Swapping side chains on a minibinder for a MarR family regulator

A histidine near the start of the target's chain sits amid leucine, phenylalanine and glutamate side chains from the binder, its ring serving for both packing and hydrogen bonding. The target is a MarR family transcriptional regulator from Eubacteriales, and the binder has 76 residues. All structures and binding outcomes here are computed, not measured.

Target sequence: MTIPSTIDSRHAVFGSLFLLSTKLEAIGNDFLDELTVKQWFFLAVLTTFFKEPPTVGQLAAQMGNSHQNVKQLALRLEEKGFIDIRKDTSDRRVLRIVPLEKAQEYEKLHHAKNEIFLKTLFEGFSSTELKKLQDGLASLYENLLQMQGENK

Starting binder: PGHLTKAEKEKEKKKKVKELKELLKFFAKGFDNIKEEVLKSKGLNKEKKEEQLNTTKQNKEFIVAFFKGEIKQAKQ

Backbone model:
Amino acid sequence: MTIPSTIDSRHAVFGSLFLLSTKLEAIGNDFLDELTVKQWFFLAVLTTFFKEPPTVGQLAAQMGNSHQNVKQLALRLEEKGFIDIRKDTSDRRVLRIVPLEKAQEYEKLHHAKNEIFLKTLFEGFSSTELKKLQDGLASLYENLLQMQGENK
Amino acid sequence: PGHLTKAEKEKEKKKKVKELKELLKFFAKGFDNIKEEVLKSKGLNKEKKEEQLNTTKQNKEFIVAFFKGEIKQAKQ
């Protein structure tokens, strides 16, 4: 199935962002053991970017997701034994996310599989093509930040 | 610009509408194919199926609405 060629590529790219994201999630959900792609991403961010247990709010900011969605992901991962949700000792209204041994073991086990997945996903791309795609996505991200009115 | 005739403007408008309709059909079918693959899957557990079906539905509804709006605007 090939995306229709158009003179104005903006509509094709805009629609493709949603379709490709949905397709990648479907493939990833079939690829991963036990976890959904969103649950895996939660763990990847938690274990990569935080030396100390973050709050739900800190994790949500890093993931680019809402506090409510991150809390729901945390509850599911706690049920599965990957994390422990603890009240902060200084502010009982704050929840902190502690990764457990199962989370570290899952990341270690799936590292090689993730590398193969990425290699397959970008098969046939040159380094130049990937860099151009990366630059285009970065520019689009900057435009989205501006649309949120962060500099108004 | 100032050199386009009425006929040339109308031809460009019809071409734009045709392209938008082709994109709408392409994306709508793409989401329907994902839904069918998820429903037929024997490897996805209940949690994964529910999440994927919901995400697919939400994204399809948004994209279809977006393109229908663009088509309506382009016809004006």

The binder's two helices cover target His11 and a largely nonpolar patch around Phe14, Phe18 and Leu19. Its connecting loop and the start of helix 2 meet a more polar surface around target Asn29. Each variant is compared with the baseline, the best design so far.

If the E37D variant were built, would it beat the starting design at binding the target?

Prediction: Probably not; they would be even. In helix 1, Asp37 keeps the salt bridge that Glu37 makes with target Lys23, so the shorter acid appears to reach well enough.

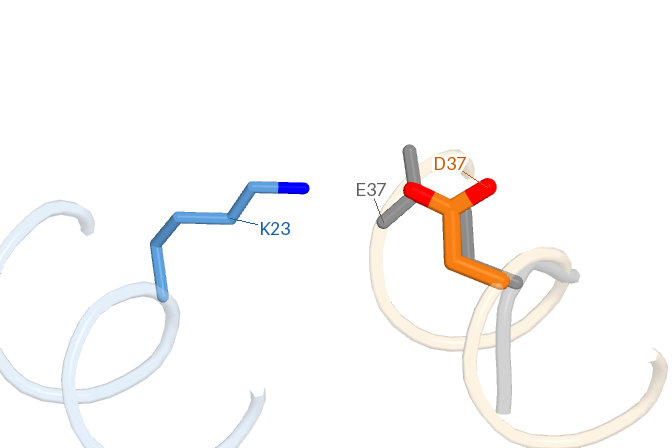
E37D beside target Lys23, with the old side chain gray, the new one orange and the target blue. Here and below, any dashes link polar atoms that lie close in one sampled model; some don't hold up in repeat predictions, and the text doesn't count them.

Is F27M, in helix 1, likely to gain or lose affinity?

Prediction: Likely to lose it. Binder Phe27 lies against target Ala12, Gly15, Ser16 and Leu19, whereas methionine reaches only Gly15 and Leu19. A broad ring probably covers this stretch of mostly small residues better than a flexible chain.

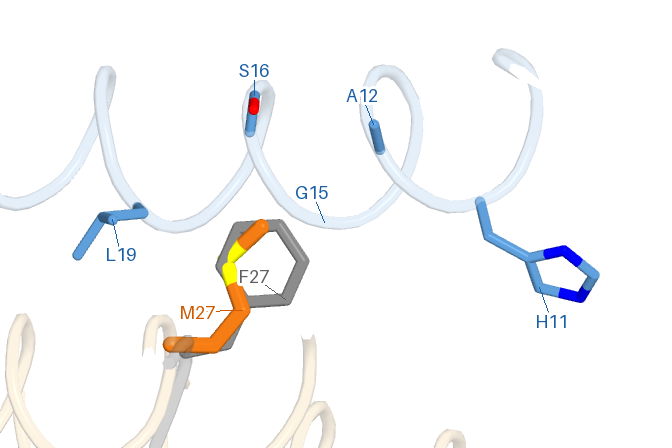
F27M with target His11, Ala12, Gly15, Ser16 and Leu19.

Where does a variant with E22A in helix 1 and E51I in helix 2 stand against the baseline?

Prediction: Level with it. Binder Ala22 rests on target Pro4, which the glutamate only grazes. Ile51 gives up the salt bridge to target Lys38 and most contact with Thr36, but also removes a negative charge near target Glu25. These effects may cancel.

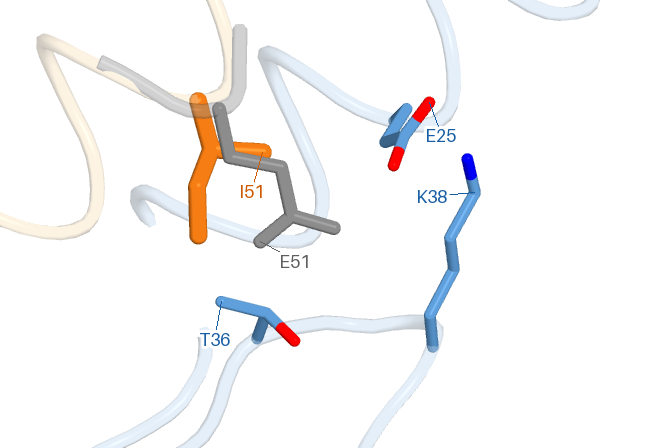
E51I with target Glu25, Thr36 and Lys38.

Would N33D and I34A, together in helix 1, outdo the baseline?

Prediction: Probably not; the pair would fall short. Binder Ile34 fits against target Thr22 and Lys23, which alanine scarcely reaches. Position 33 merely trades a glancing contact with target Met1 for one with Lys23. Lost packing is a plausible cause, though neither swap is tested alone.

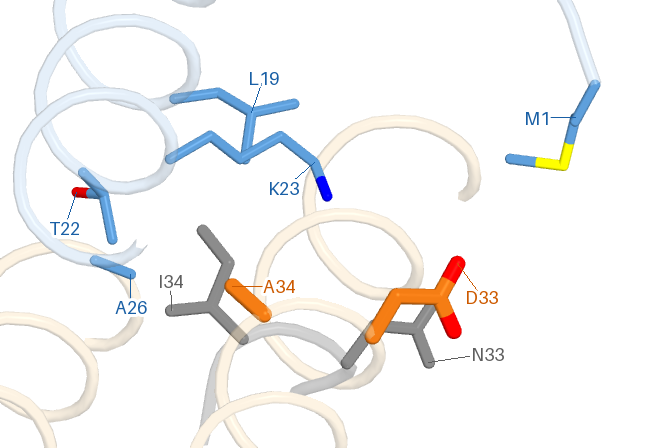
N33D and I34A with target Met1, Thr22 and Lys23.

Should K21R raise or lower affinity?

Prediction: Likely neither. At this helix 1 position, lysine and arginine carry the same charge and both lack a lasting contact with the target.

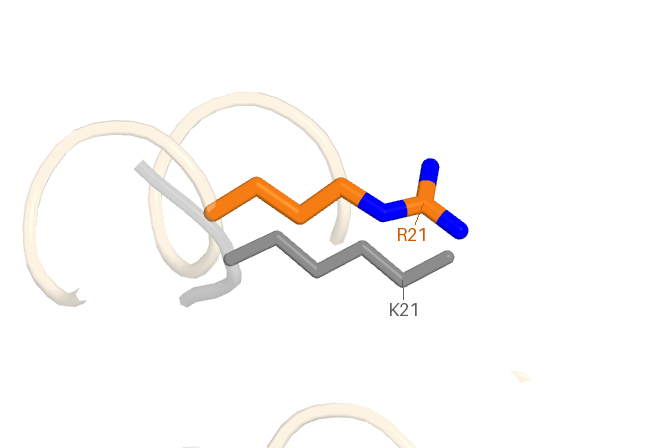
K21R, with no target residue near enough to draw.

How does G30D with F31Y, both in helix 1, compare with the baseline?

Prediction: It falls behind. Binder Asp30 meets target Leu19 and pairs with Lys23, while Tyr31 hydrogen-bonds to the Leu19 backbone but leaves target Phe18. Elsewhere, binder Phe27 loses target Ala12, and binder Ile63 loses target Phe14. The added polar groups may unsettle the surrounding packing, but their separate effects are unknown.

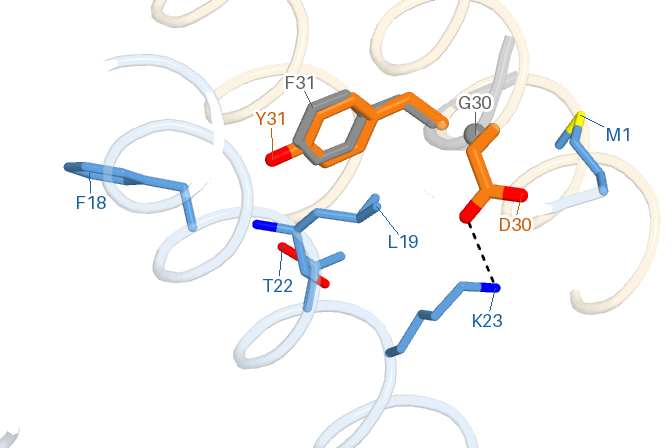
G30D and F31Y with target Phe18, Leu19, Thr22 and Lys23.

Would a variant carrying K15R and V38T in helix 1 bind better than the baseline?

Prediction: Most likely, yes. The contacts do not explain why. Arg15 lies against target Ile7 as the lysine does, and binder position 38 has no steady partner either way. Binder Glu51 and Gln52 even lose some contacts. Both swaps enter the baseline, with neither credited alone.

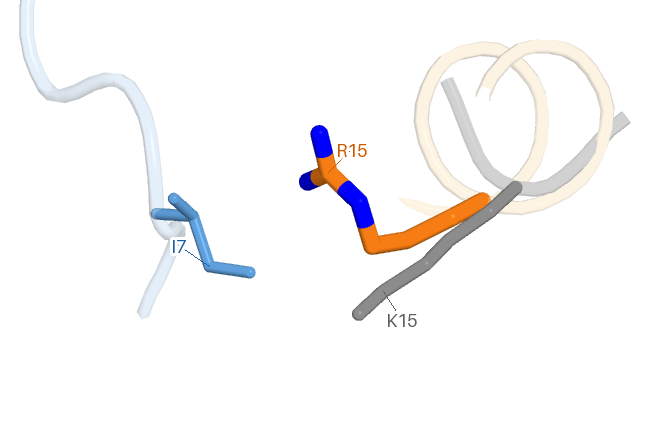
K15R beside target Ile7.

Is affinity likely to rise or fall with Q52H, in helix 2?

Prediction: Likely to fall. Binder Gln52 touches target Ala26 and hydrogen-bonds to Asn29. Histidine leaves Asn29, bonding to the target Thr22 backbone and lying against Glu25 and Ala26. Salt bridges form elsewhere without rescuing the variant, suggesting that the amide's link to Asn29 matters.

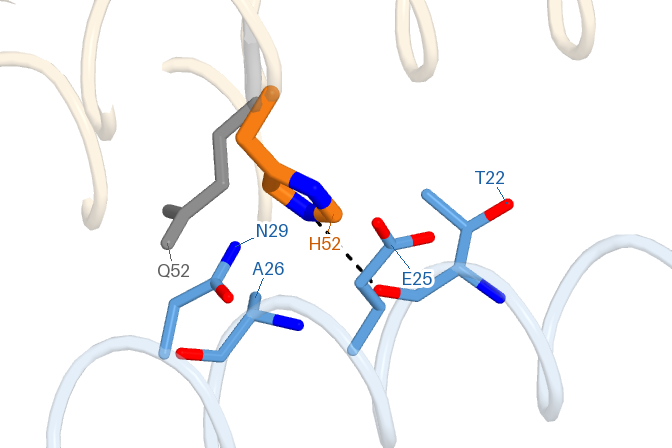
Q52H with target Thr22, Glu25, Ala26 and Asn29.

Where does E22A alone stand relative to the baseline?

Prediction: Level. Glutamate and alanine both contact target Pro4 from helix 1, so the charge seems dispensable. The baseline keeps Glu22.

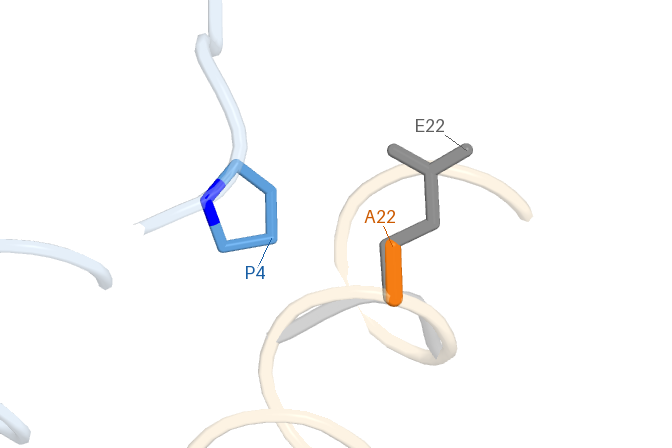
E22A beside target Pro4.

If L44M were made in the connecting loop, would it beat the baseline?

Prediction: Most likely, yes. Met44 retains leucine's contacts with target Asn29 and Asp30 and also reaches Ala26. Binder Ser41 gains a hydrogen bond to target Asp30, binder Gln52 regains one to the target Thr22 backbone, and binder Glu37 pairs again with target Lys23. The longer, unbranched side chain may seat the loop better. L44M is carried forward.

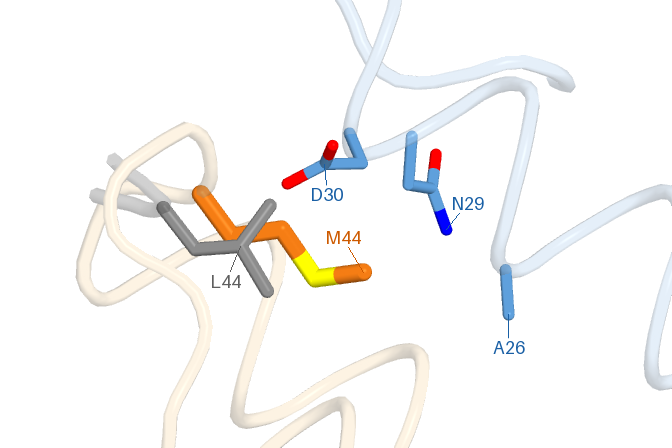
L44M with target Ala26, Asn29 and Asp30.

Is the Q52K variant likely to gain or lose affinity?

Prediction: Likely to lose a great deal. Binder Gln52 now hydrogen-bonds to target Asn29 and the backbones of Thr22 and Ala26. With lysine, the binder cannot be placed reliably, so its contacts are unknown. An amide both donates and accepts hydrogen bonds, and a longer, charged donor presumably fits this site poorly.

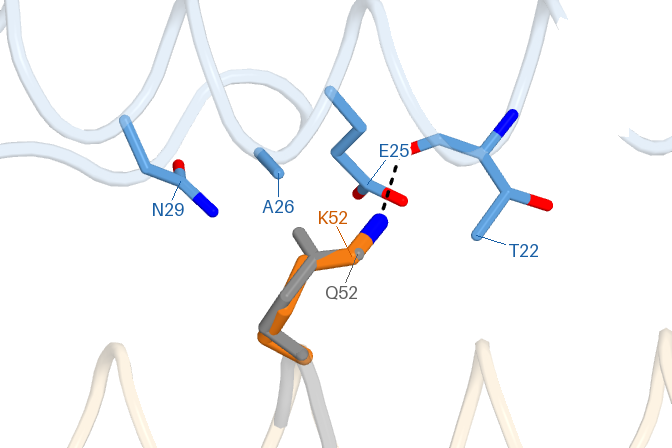
Q52K with target Thr22, Glu25, Ala26 and Asn29.

How does L20H, in helix 1, rank against the baseline?

Prediction: About even. Histidine sits against target His11 just as leucine does, suggesting that this contact tolerates a more polar partner.

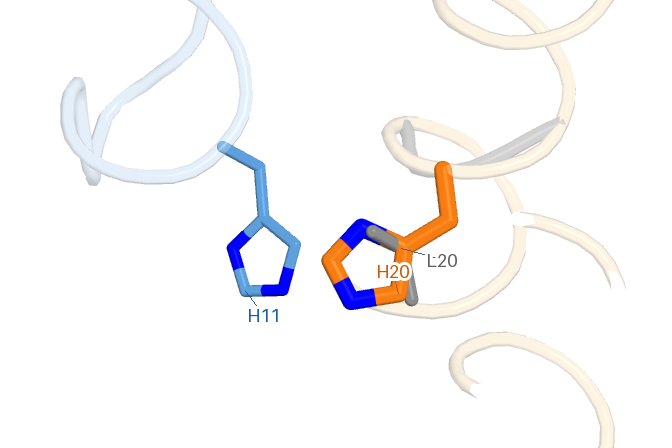
L20H beside target His11.

Would E70D, in helix 2, improve on the baseline's binding?

Prediction: Probably not; the two would tie. Asp70 keeps the hydrogen bond to target His11, although both it and binder Phe66 cease to press against that residue. That packing appears expendable.

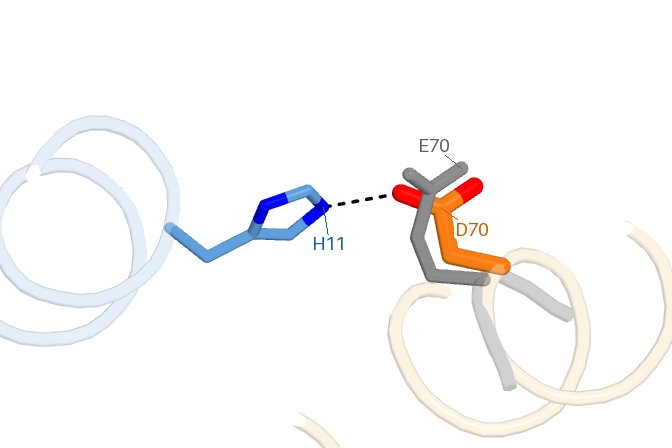
E70D beside target His11.

Should N45I in the loop, with K48Q in helix 2, strengthen or weaken binding?

Prediction: Likely to weaken it sharply. The variant has no dependable bound arrangement. In the baseline, Asn45 only brushes target Glu34, while Lys48 hydrogen-bonds to the backbones of target Asn29, Leu32 and Leu35. A charged amine suits such a cluster of carbonyl oxygens, making K48Q the likelier cause, though N45I cannot be excluded.

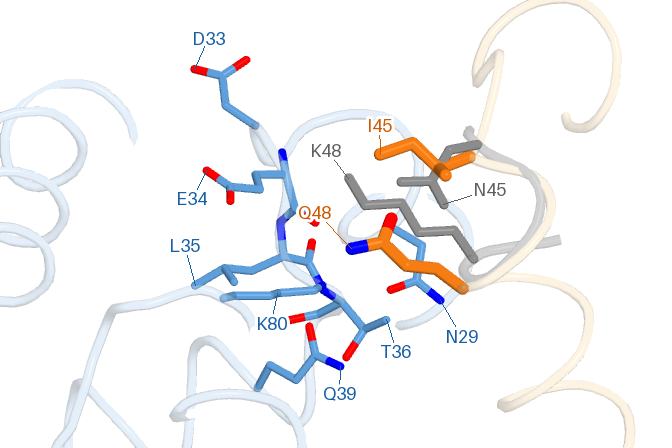
N45I and K48Q laid onto the baseline's pose, with target Asn29, Glu34, Leu35 and Thr36.

Where does E22A stand now that the baseline includes Met44?

Prediction: Level again. Either side chain meets target Pro4, and the swap is not kept.

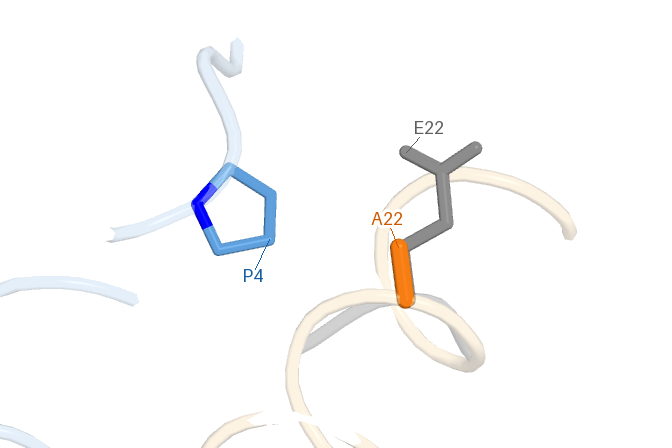
E22A next to target Pro4.

Would the F67Y variant, altered in helix 2, bind better than the baseline?

Prediction: Probably not; they would be even. Tyrosine keeps the contact with target His11, reaches Gly15 and hydrogen-bonds to both backbones, while binder Phe27 loses target Ala12. That loss, or the cost of taking a hydroxyl out of water, may offset the new bonds.

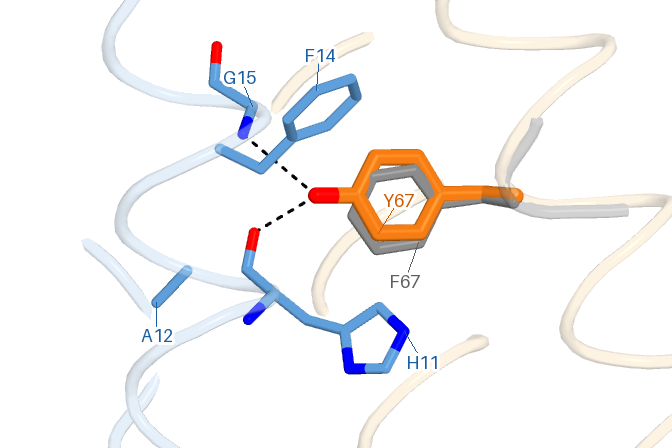
F67Y with target His11, Ala12, Phe14 and Gly15.

Are F31H and E37D, together in helix 1, likely to gain or lose affinity?

Prediction: Likely neither; affinity probably holds. His31 leaves target Phe18 but stays against Leu19 and Thr22, hydrogen-bonding to the latter, and Asp37 still pairs with target Lys23. Binder Thr55 gains a bond to target Glu25, and binder Ile63 reaches target Gly15. Losing Phe18 is thus tolerable here, so it may not by itself explain the G30D and F31Y result.

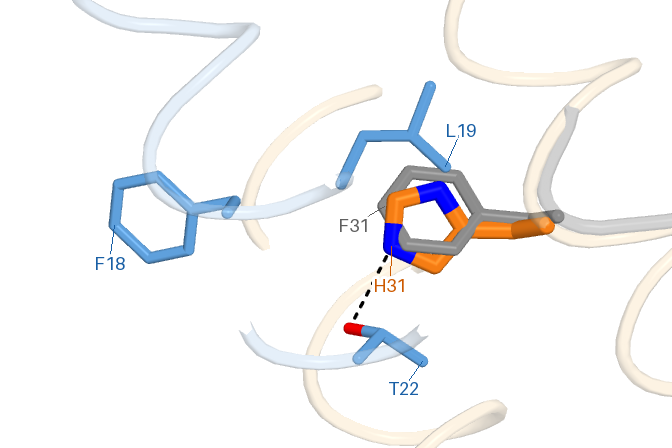
F31H with target Phe18, Leu19 and Thr22.

The best design overall carries K15R, V38T and L44M. It has a confidently modelled interface and is predicted to bind far better than the start.

Final binder: PGHLTKAEKEKEKKRKVKELKELLKFFAKGFDNIKEETLKSKGMNKEKKEEQLNTTKQNKEFIVAFFKGEIKQAKQ

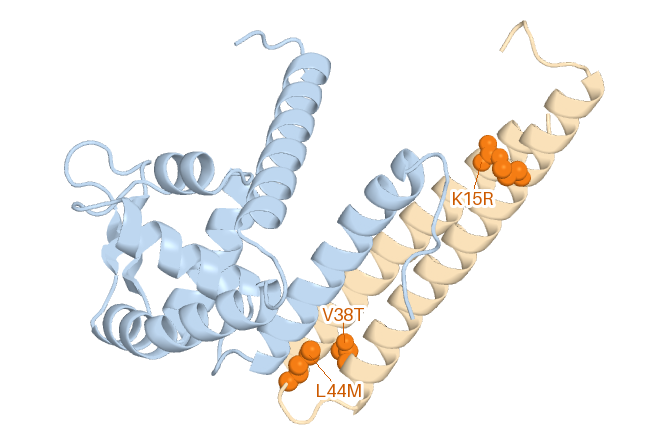
The final complex, with the target pale blue, the binder pale orange and the K15R, V38T and L44M side chains as orange spheres.

For this target, the predictions favor large nonpolar side chains along the helix running from His11 to Lys23. Binder position 27 prefers a broad ring to methionine, and position 34 probably needs bulk. Binder Leu23, Phe26, Phe62, Ile63 and Phe66 complete the nonpolar face, though none is varied. Around target Asn29, the predictions favor a glutamine amide at binder position 52, a flexible methionine at 44 and, probably, a lysine amine at 48. Binder Arg15 and Thr38 are favored as a pair, for unclear reasons.

Binder positions 20, 21, 22, 37, 67 and 70 accept the swaps tried without predicted benefit, so an extra hydrogen bond is no guarantee of a gain. The changes the predictions argue against are F27M, the pairs N33D with I34A and G30D with F31Y, histidine at 52 and, most strongly, lysine at 52 or N45I with K48Q.